A nanobody against a Bet v I/Major latex protein domain

A tyrosine sits on one strand of our target, and side chains from both CDR1 and CDR2 of a nanobody gather around it. The target is a Bet v I/Major latex protein domain-containing protein from Triticinae. Every structure and every change in binding that we discuss comes from computation, with nothing measured at the bench.

Here is the target sequence: MASQLVESHRAGAEVHKGNDICKKKTIELLEELDLPKGLFPMDDIEEVGHNCESGFVWMLQKKKNEHMFNKLNQTVSYDTEVTAFVEKGKMKKVTGVKVEDLYSLVEVYVDESSANEVTIKTDNGLSDIHDAAVFAPGE

And here is the starting nanobody: QVQLQESGGGLVQAGGSLRLSCKASGITLSEFNTTWYRQAPGKERELVALITRRGLRLTVDSVKGRFTISRDNVQNTVYLEMNNLKPEDTAVYYCNAFNKEQGLNYWGQGTQVTVSS

Here is the predicted structure of the unmutated complex.
């Protein structure tokens, strides 16, 4: 089920299974990284992993889900496998996330000089800056 | 018949500004993702800015902070406001309207932007 990339980072990683703990751990990681807590509004997460040495994270779910971020007025889709490399304030090389099921999201970061602003980047080199509140939990 | 008509190009000195327009007939641009592309002589066509049908505006890093894409649904027109223009912005600028669900993809004929030093 999980890709070779996930398997290559599994050794030494913190891995959790089961929806409740996966959602809790995902939110805790986002808080630790100073990223908006509502970035991954998936409801049925089977597994989440975080390799602190490589910075690699993954989230596995049974089926693709879509979420409408109302303040952004866009639908974002999350595939059965979502991966990224993380560091303080940034997720990079994101896979499995698309805006309007068309534009692949590859990077999300908060600029330290503008903590209330989040930048998103697509794989085509397109980007925009948004108020972090557009990705708040409970949307 | 569907038509995308770009206008607003021209010759401008470095540091200057231009506003490009892409006016559509035969389609309603708020139902499309609209993209500005540009192509300099001898180079591949490249993305510049995108506005999704729901209004998300995105730009490439090379023009971020200088170019702004927008849409006027009443005028059925998408704009590209270009400020602090540089010689490397010299290109033919094309408007593209794309709707994935309907499989529709339309191009304008382009408008020339020339930035002199």
């Amino acid at each position: 089920m999980a890709s070779q990339l996930v398997e290559s980072h599994r050794a030494g990683a913190e891995v959790h299974k089961g929806n409740d703990i996966c959602k809790k751990k995902t939110i805790e990681l986002l808080e630790e990284l100073d990223l908006p807590k509502g970035l991954f509004p998936m409801d049925d997460i089977e597994e989440v992993g975080h390799n602190c040495e490589s910075g690699f994270v993954w989230m596995l779910q049974k089926k693709k889900n879509e979420h409408m971020f109302n303040k952004l007025n866009q639908t974002v889709s999350y595939d059965t496998e979502v991966t990224a490399f993380v560091e303080k304030g940034k997720m990079k090389k994101v896979t499995g996330v698309k805006v309007e099921d068309l534009y692949s999201l590859v990077e999300v970061y908060v600029d330290e000089s503008s903590a209330n602003e989040v930048t998103i980047k697509t794989d085509n080199g397109l980007s925009d800056i948004h108020d972090a509140a557009v990705f708040a939990p409970g949307e | 018949q569907v038509q995308l008509q770009e206008s607003g190009g021209g010759l401008v000195q470095a540091g200057g500004s231009l506003r490009l327009s892409c006016k559509a007939s035969g389609i309603t641009l708020s139902e499309f993702n609209t993209t500005w592309y540009r192509q300099a002589p001898g180079k591949e066509r490249e993305l510049v800015a995108l506005i999704t049908r729901r209004g998300l505006r995105l730009t490439v890093d090379s023009v971020k902070g200088r170019f702004t894409i927008s849409r006027d649904n009443v005028q059925n027109t998408v704009y590209l406001e270009m400020n602090n223009l540089k010689p490397e912005d010299t290109a033919v600028y094309y408007c593209n309207a794309f709707n994935k669900e309907q499989g529709l993809n339309y191009w304008g004929q382009g408008t020339q932007v020339t930035v002199s030093s």

We number residues sequentially along each chain, without an antibody scheme, which makes that target tyrosine Tyr103. The binder meets it with Asn33, Leu50 and Thr52. To one side, CDR2 reaches the target's Leu72, Asn73, Gln74 and Glu100, and to the other it runs along the target strand from Leu126 to Asp128. CDR3 rests on target Leu102. Each variant is made from the best design so far, which we call the parent.

We begin with R54Y, in CDR2, which is expected to be a weaker binder than the starting design. Binder Arg54 forms a salt bridge with target Glu100 and a backbone hydrogen bond to target Asn73. Tyrosine lies against Glu100 but makes neither interaction, and binder Thr52 stops packing against target Tyr103. A neutral ring seems a poor substitute for a positive charge beside this carboxylate.

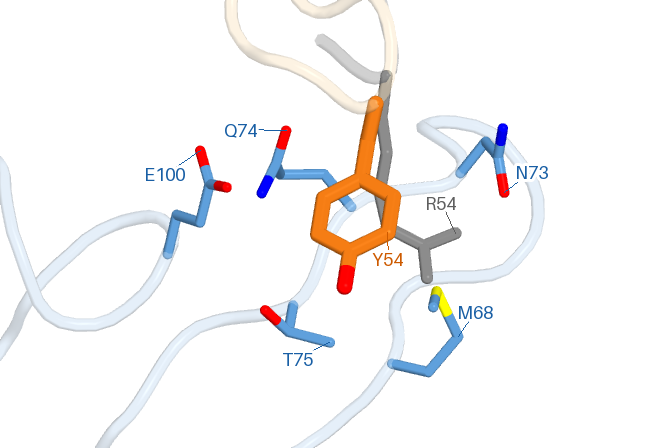
R54Y near target Asn73, Gln74 and Glu100, with the old side chain in gray, the new one in orange and the target's residues in blue. Dashes in these pictures mark polar contacts in a single prediction; the text follows the consensus of the predictions, so the two can differ.

Two positions along, L56Y is also expected to be a weaker binder. The leucine nestles against target Leu72 and Gln74. Tyrosine keeps those neighbours, reaches the target's Val99 and Ile120, and hydrogen bonds to its His130. Meanwhile, binder Asn33 and Thr52 lose their hold on target Tyr103. The larger ring may be gaining its local contacts by shifting the nanobody away from more useful ones.

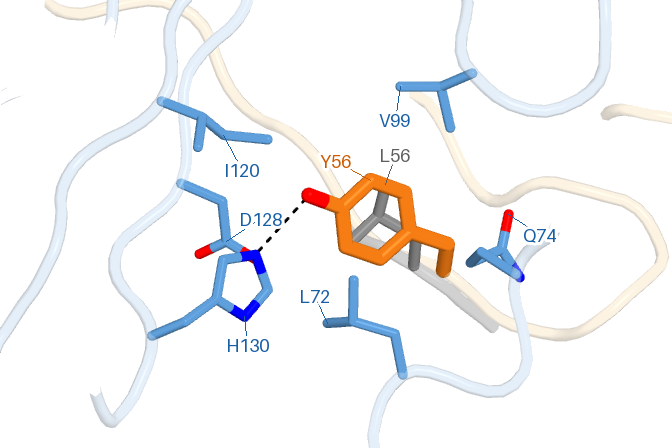
L56Y among target Leu72, Gln74, Val99, Ile120 and His130.

With T52D, still in CDR2, we get what is expected to be a far weaker binder. The parent's threonine hydrogen bonds to target Gln74 and leans on target Tyr103. The variant cannot be placed reliably on the target, so we have no new contacts to read. Plausibly, a charged aspartate is costly to bury where a small neutral side chain fits.

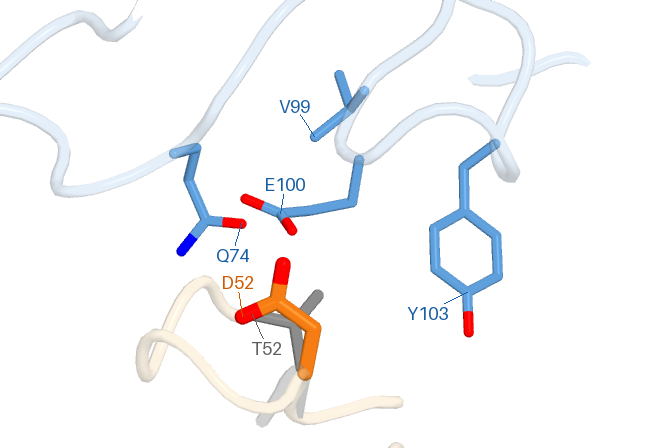
T52D laid onto the parent's pose, with target Gln74, Val99, Glu100 and Tyr103.

The combination L50I+R54S+G55N+T59V is expected to be a much weaker binder. In the parent, Leu50 touches target Tyr103 and Leu126, Arg54 supplies the salt bridge, Gly55 grazes target Gln74, and Thr59 pairs backbone to backbone with target Ser127. No dependable arrangement emerges for the variant. Losing the arginine is a reasonable suspect, but we cannot separate these mutations.

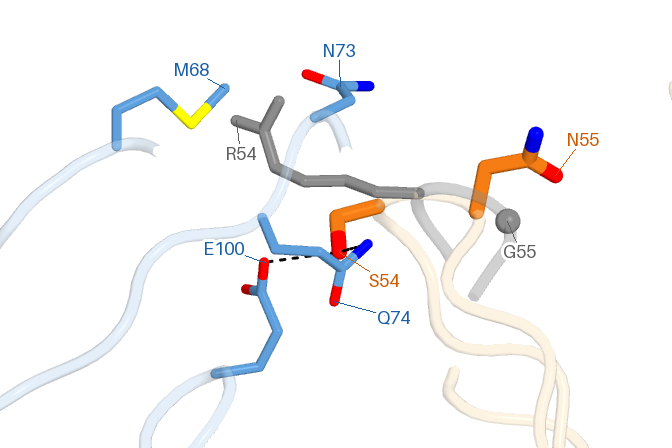
R54S and G55N beside target Met68, Asn73, Gln74 and Glu100.

Now take L58Y, which is expected to be a far weaker binder. Binder Leu58, in CDR2, lies across target Leu126, Ser127 and Asp128. With tyrosine there, the position of the nanobody becomes uncertain. We can infer that a broad, rigid ring fits badly so close to the target strand.

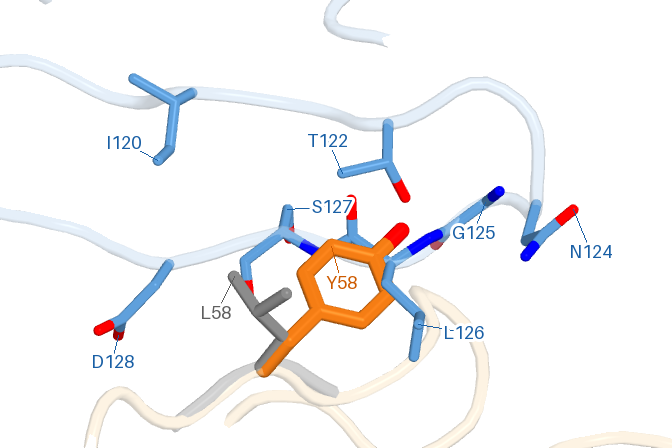
L58Y laid onto the parent's pose, near target Thr122, Leu126, Ser127 and Asp128.

Next door, R57P is expected to be a weaker binder. The arginine only brushes target Ser127 and Asp128, and proline still brushes Asp128. The clearer changes are elsewhere: binder Asn33 leaves target Tyr103 for Leu102, and binder Arg54 settles against target Gln74. Proline restricts the backbone, so it may alter how the loops sit.

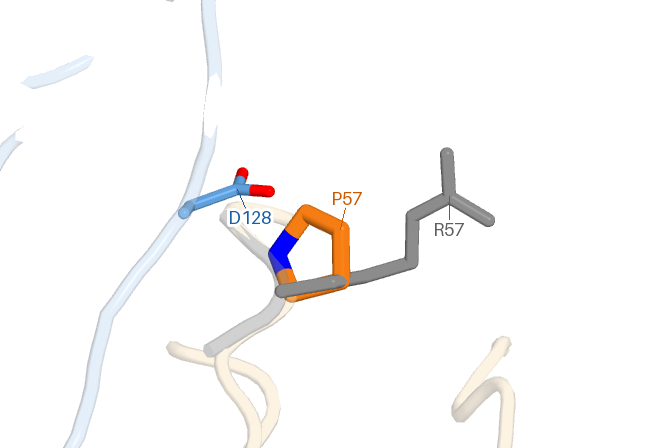
R57P next to target Asp128.

Back at position 56, L56F is expected to be a much weaker binder. The leucine's fit against target Leu72 and Gln74 gives way to a complex too uncertain to interpret. Since tyrosine also loses ground here, this patch appears to prefer a compact aliphatic side chain to an aromatic one.

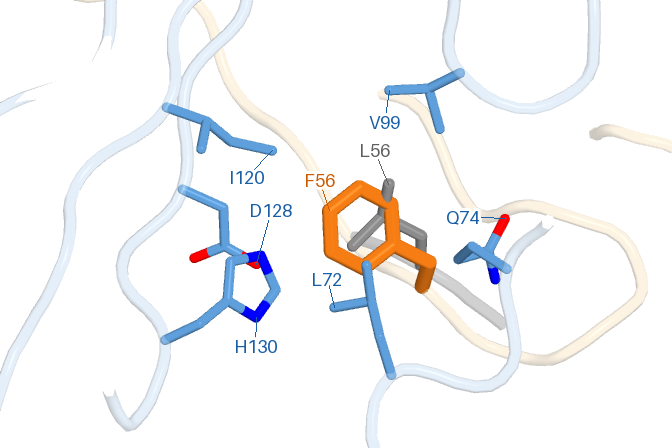
L56F with target Leu72, Gln74, Val99, Ile120 and His130.

Moving to CDR1, N33D is expected to be a stronger binder, and it becomes the parent. Asparagine and aspartate both hydrogen bond to target Tyr103 and rest against it, so the contacts alone do not explain the gain. One possibility is that a carboxylate accepts a better hydrogen bond from the tyrosine hydroxyl, while keeping nearly the same shape.

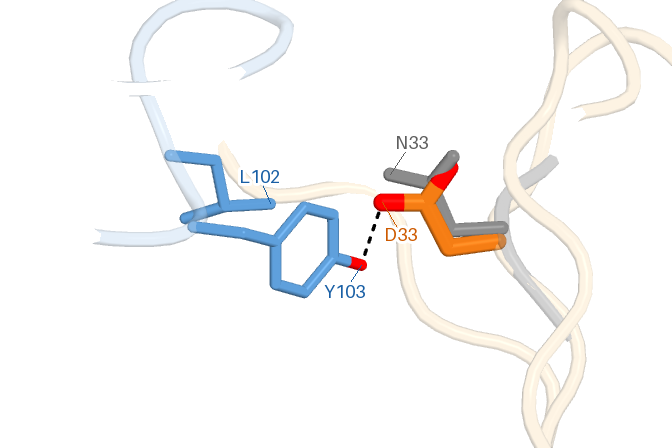
N33D beside target Leu102 and Tyr103.

On this new parent, the CDR3 mutation F98Q is expected to give a weaker binder. Phenylalanine covers target Leu102, whereas glutamine finds no lasting partner. In the framework, binder Leu47 gains contact with target Asn124, and binder Lys64 trades target Ser127 for Ile129. The likeliest cost is the lost hydrophobic contact with Leu102.

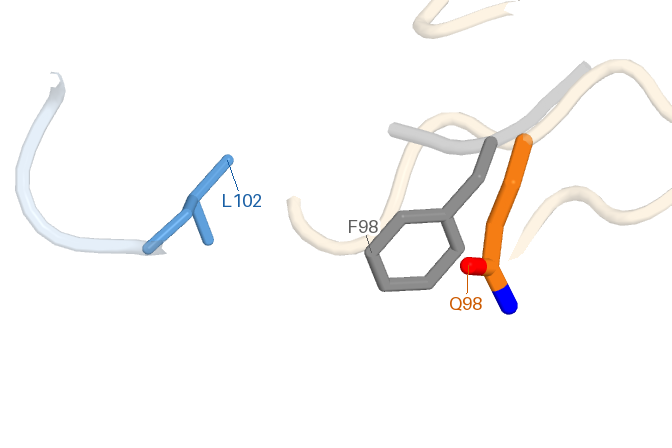
F98Q near target Leu102.

Changing CDR2 with R54H+L56Y+R57N+T59L is expected to produce a far weaker binder. These mutations replace the salt-bridging arginine, the leucine against target Leu72, the lightly engaged Arg57 and the threonine paired with target Ser127. The variant has no trustworthy docking geometry. L56Y is unfavorable alone in the starting design, but its share of this loss is unknown.

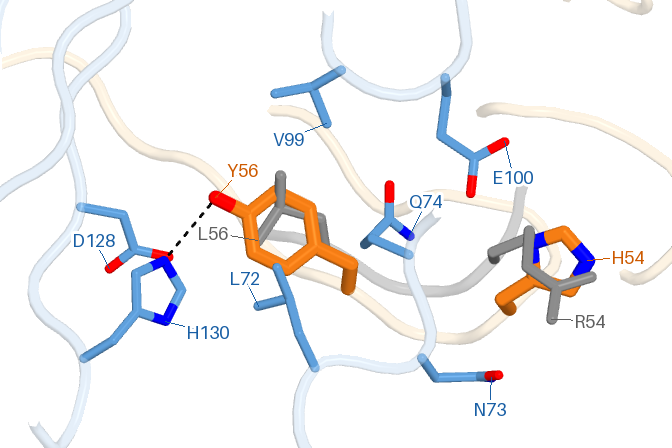
L56Y and R54H among target Leu72, Asn73, Gln74, Glu100 and His130.

What about F98K? It is expected to be a weaker binder than the parent. Like glutamine, lysine gives up the ring's contact with target Leu102 and makes no stable one of its own, although binder Leu47 again picks up target Asn124. A neutral and a charged replacement now agree, suggesting that Leu102 needs a hydrophobic partner.

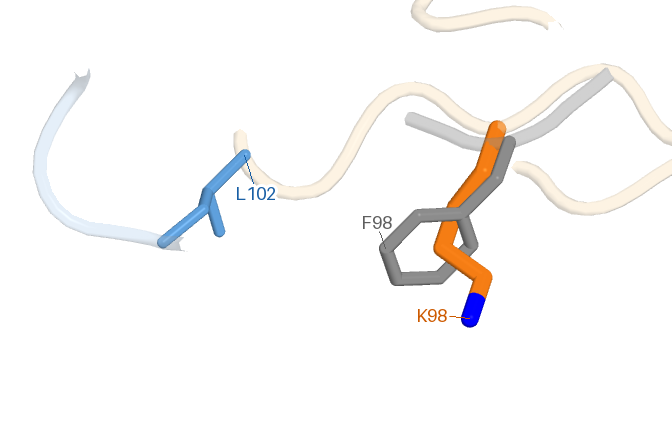
F98K near target Leu102.

The variant L29F+L50T+K100H+N105D is expected to be a stronger binder, and all its mutations join N33D in the parent. Binder positions 29 and 105 have no persistent contact with the target before or after. At position 50, threonine keeps the leucine's contact with target Tyr103 but loses Leu126. Binder His100 sits against target Leu102, as the lysine does. Nothing here clearly accounts for the improvement, and no single mutation can take the credit.

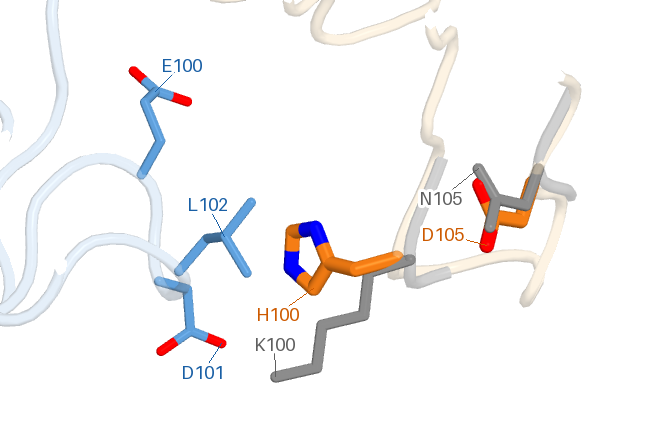
K100H and N105D with target Glu100, Asp101 and Leu102.

From there, R54L is expected to be a much weaker binder. In this parent, Arg54 makes backbone hydrogen bonds to target Asn73 and Gln74 as well as its salt bridge to Glu100. The leucine variant yields no convincing placement. Leucine is shorter and uncharged, and together with R54Y, it suggests that the arginine's charge and reach matter.

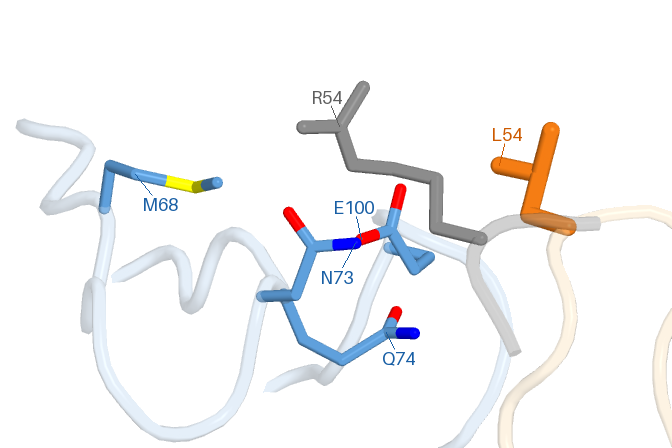
R54L beside target Met68, Asn73, Gln74 and Glu100.

With L58M, the nanobody is expected to be a stronger binder, so we carry this mutation forward. In the current parent, Leu58 packs only against target Leu126. Methionine keeps that contact and extends to target Tyr103 and Ser127. Binder Thr50 now meets target Leu126 too, and binder Arg54 closes against target Asn73. A flexible, unbranched side chain can probably follow this surface in a way that neither leucine nor tyrosine can.

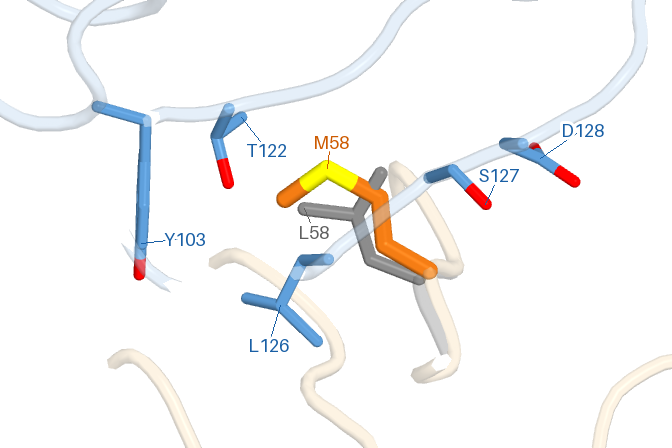
L58M among target Tyr103, Leu126, Ser127 and Asp128.

The CDR2 variant T50N+R54K+L56M+T59I is expected to be a far weaker binder. Yet much of the interface survives. Binder Asn50 adds a hydrogen bond to target Tyr103, Lys54 keeps the salt bridge, Met56 also reaches target Ile120, and Ile59 retains the backbone pairing with target Ser127. However, position 54 loses its backbone hydrogen bond to target Gln74, while framework Leu47 and Lys64 release target Leu126 and Ser127, respectively. Those losses may contribute, but they do not clearly explain so large a drop or single out a mutation.

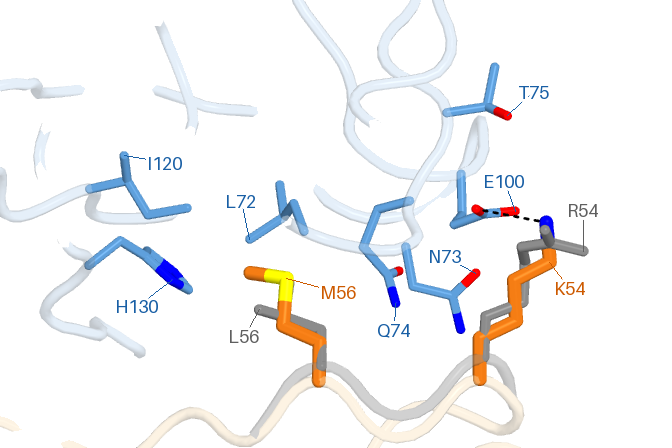
R54K and L56M with target Leu72, Asn73, Gln74, Glu100 and Ile120.

The best design overall is therefore L29F+N33D+L50T+L58M+K100H+N105D, which is expected to be a far stronger binder than the start and has a confidently predicted interface.

Its sequence is: QVQLQESGGGLVQAGGSLRLSCKASGITFSEFDTTWYRQAPGKERELVATITRRGLRMTVDSVKGRFTISRDNVQNTVYLEMNNLKPEDTAVYYCNAFNHEQGLDYWGQGTQVTVSS

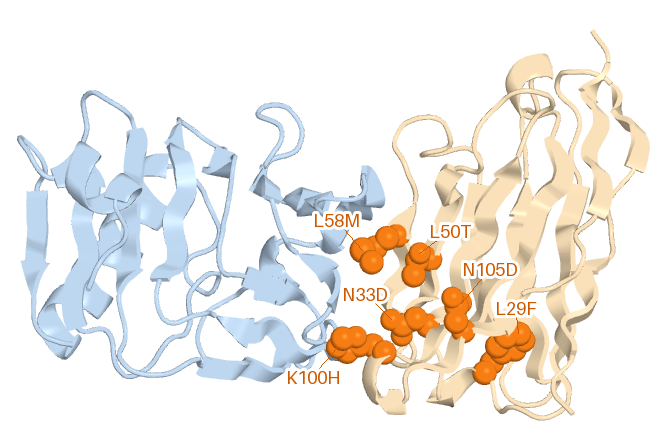
The whole final complex, with the target in pale blue, the binder in pale orange and the side chains that differ from the start as orange spheres.

So what does this target want from a binder? Around its Tyr103, the predictions favor aspartate at binder position 33, a small neutral threonine at 52 and a flexible methionine at 58. They favor arginine at 54 to meet target Glu100, leucine at 56 against target Leu72 and Gln74, and a hydrophobic phenylalanine at 98 over target Leu102. The preferred design also keeps the backbone of binder Thr59 paired with target Ser127, supported by framework Leu47, Asp61 and Lys64. The binder's Phe29, Thr50, His100 and Asp105 are favored only as a group.

The predictions argue against aromatic rings at binder positions 56 and 58, aspartate at 52, proline at 57, polar side chains at 98 and giving up Arg54. Every variant with several mutations in CDR2 is expected to be a much weaker binder, so they favor refining that loop in small steps that preserve its contacts with target Tyr103.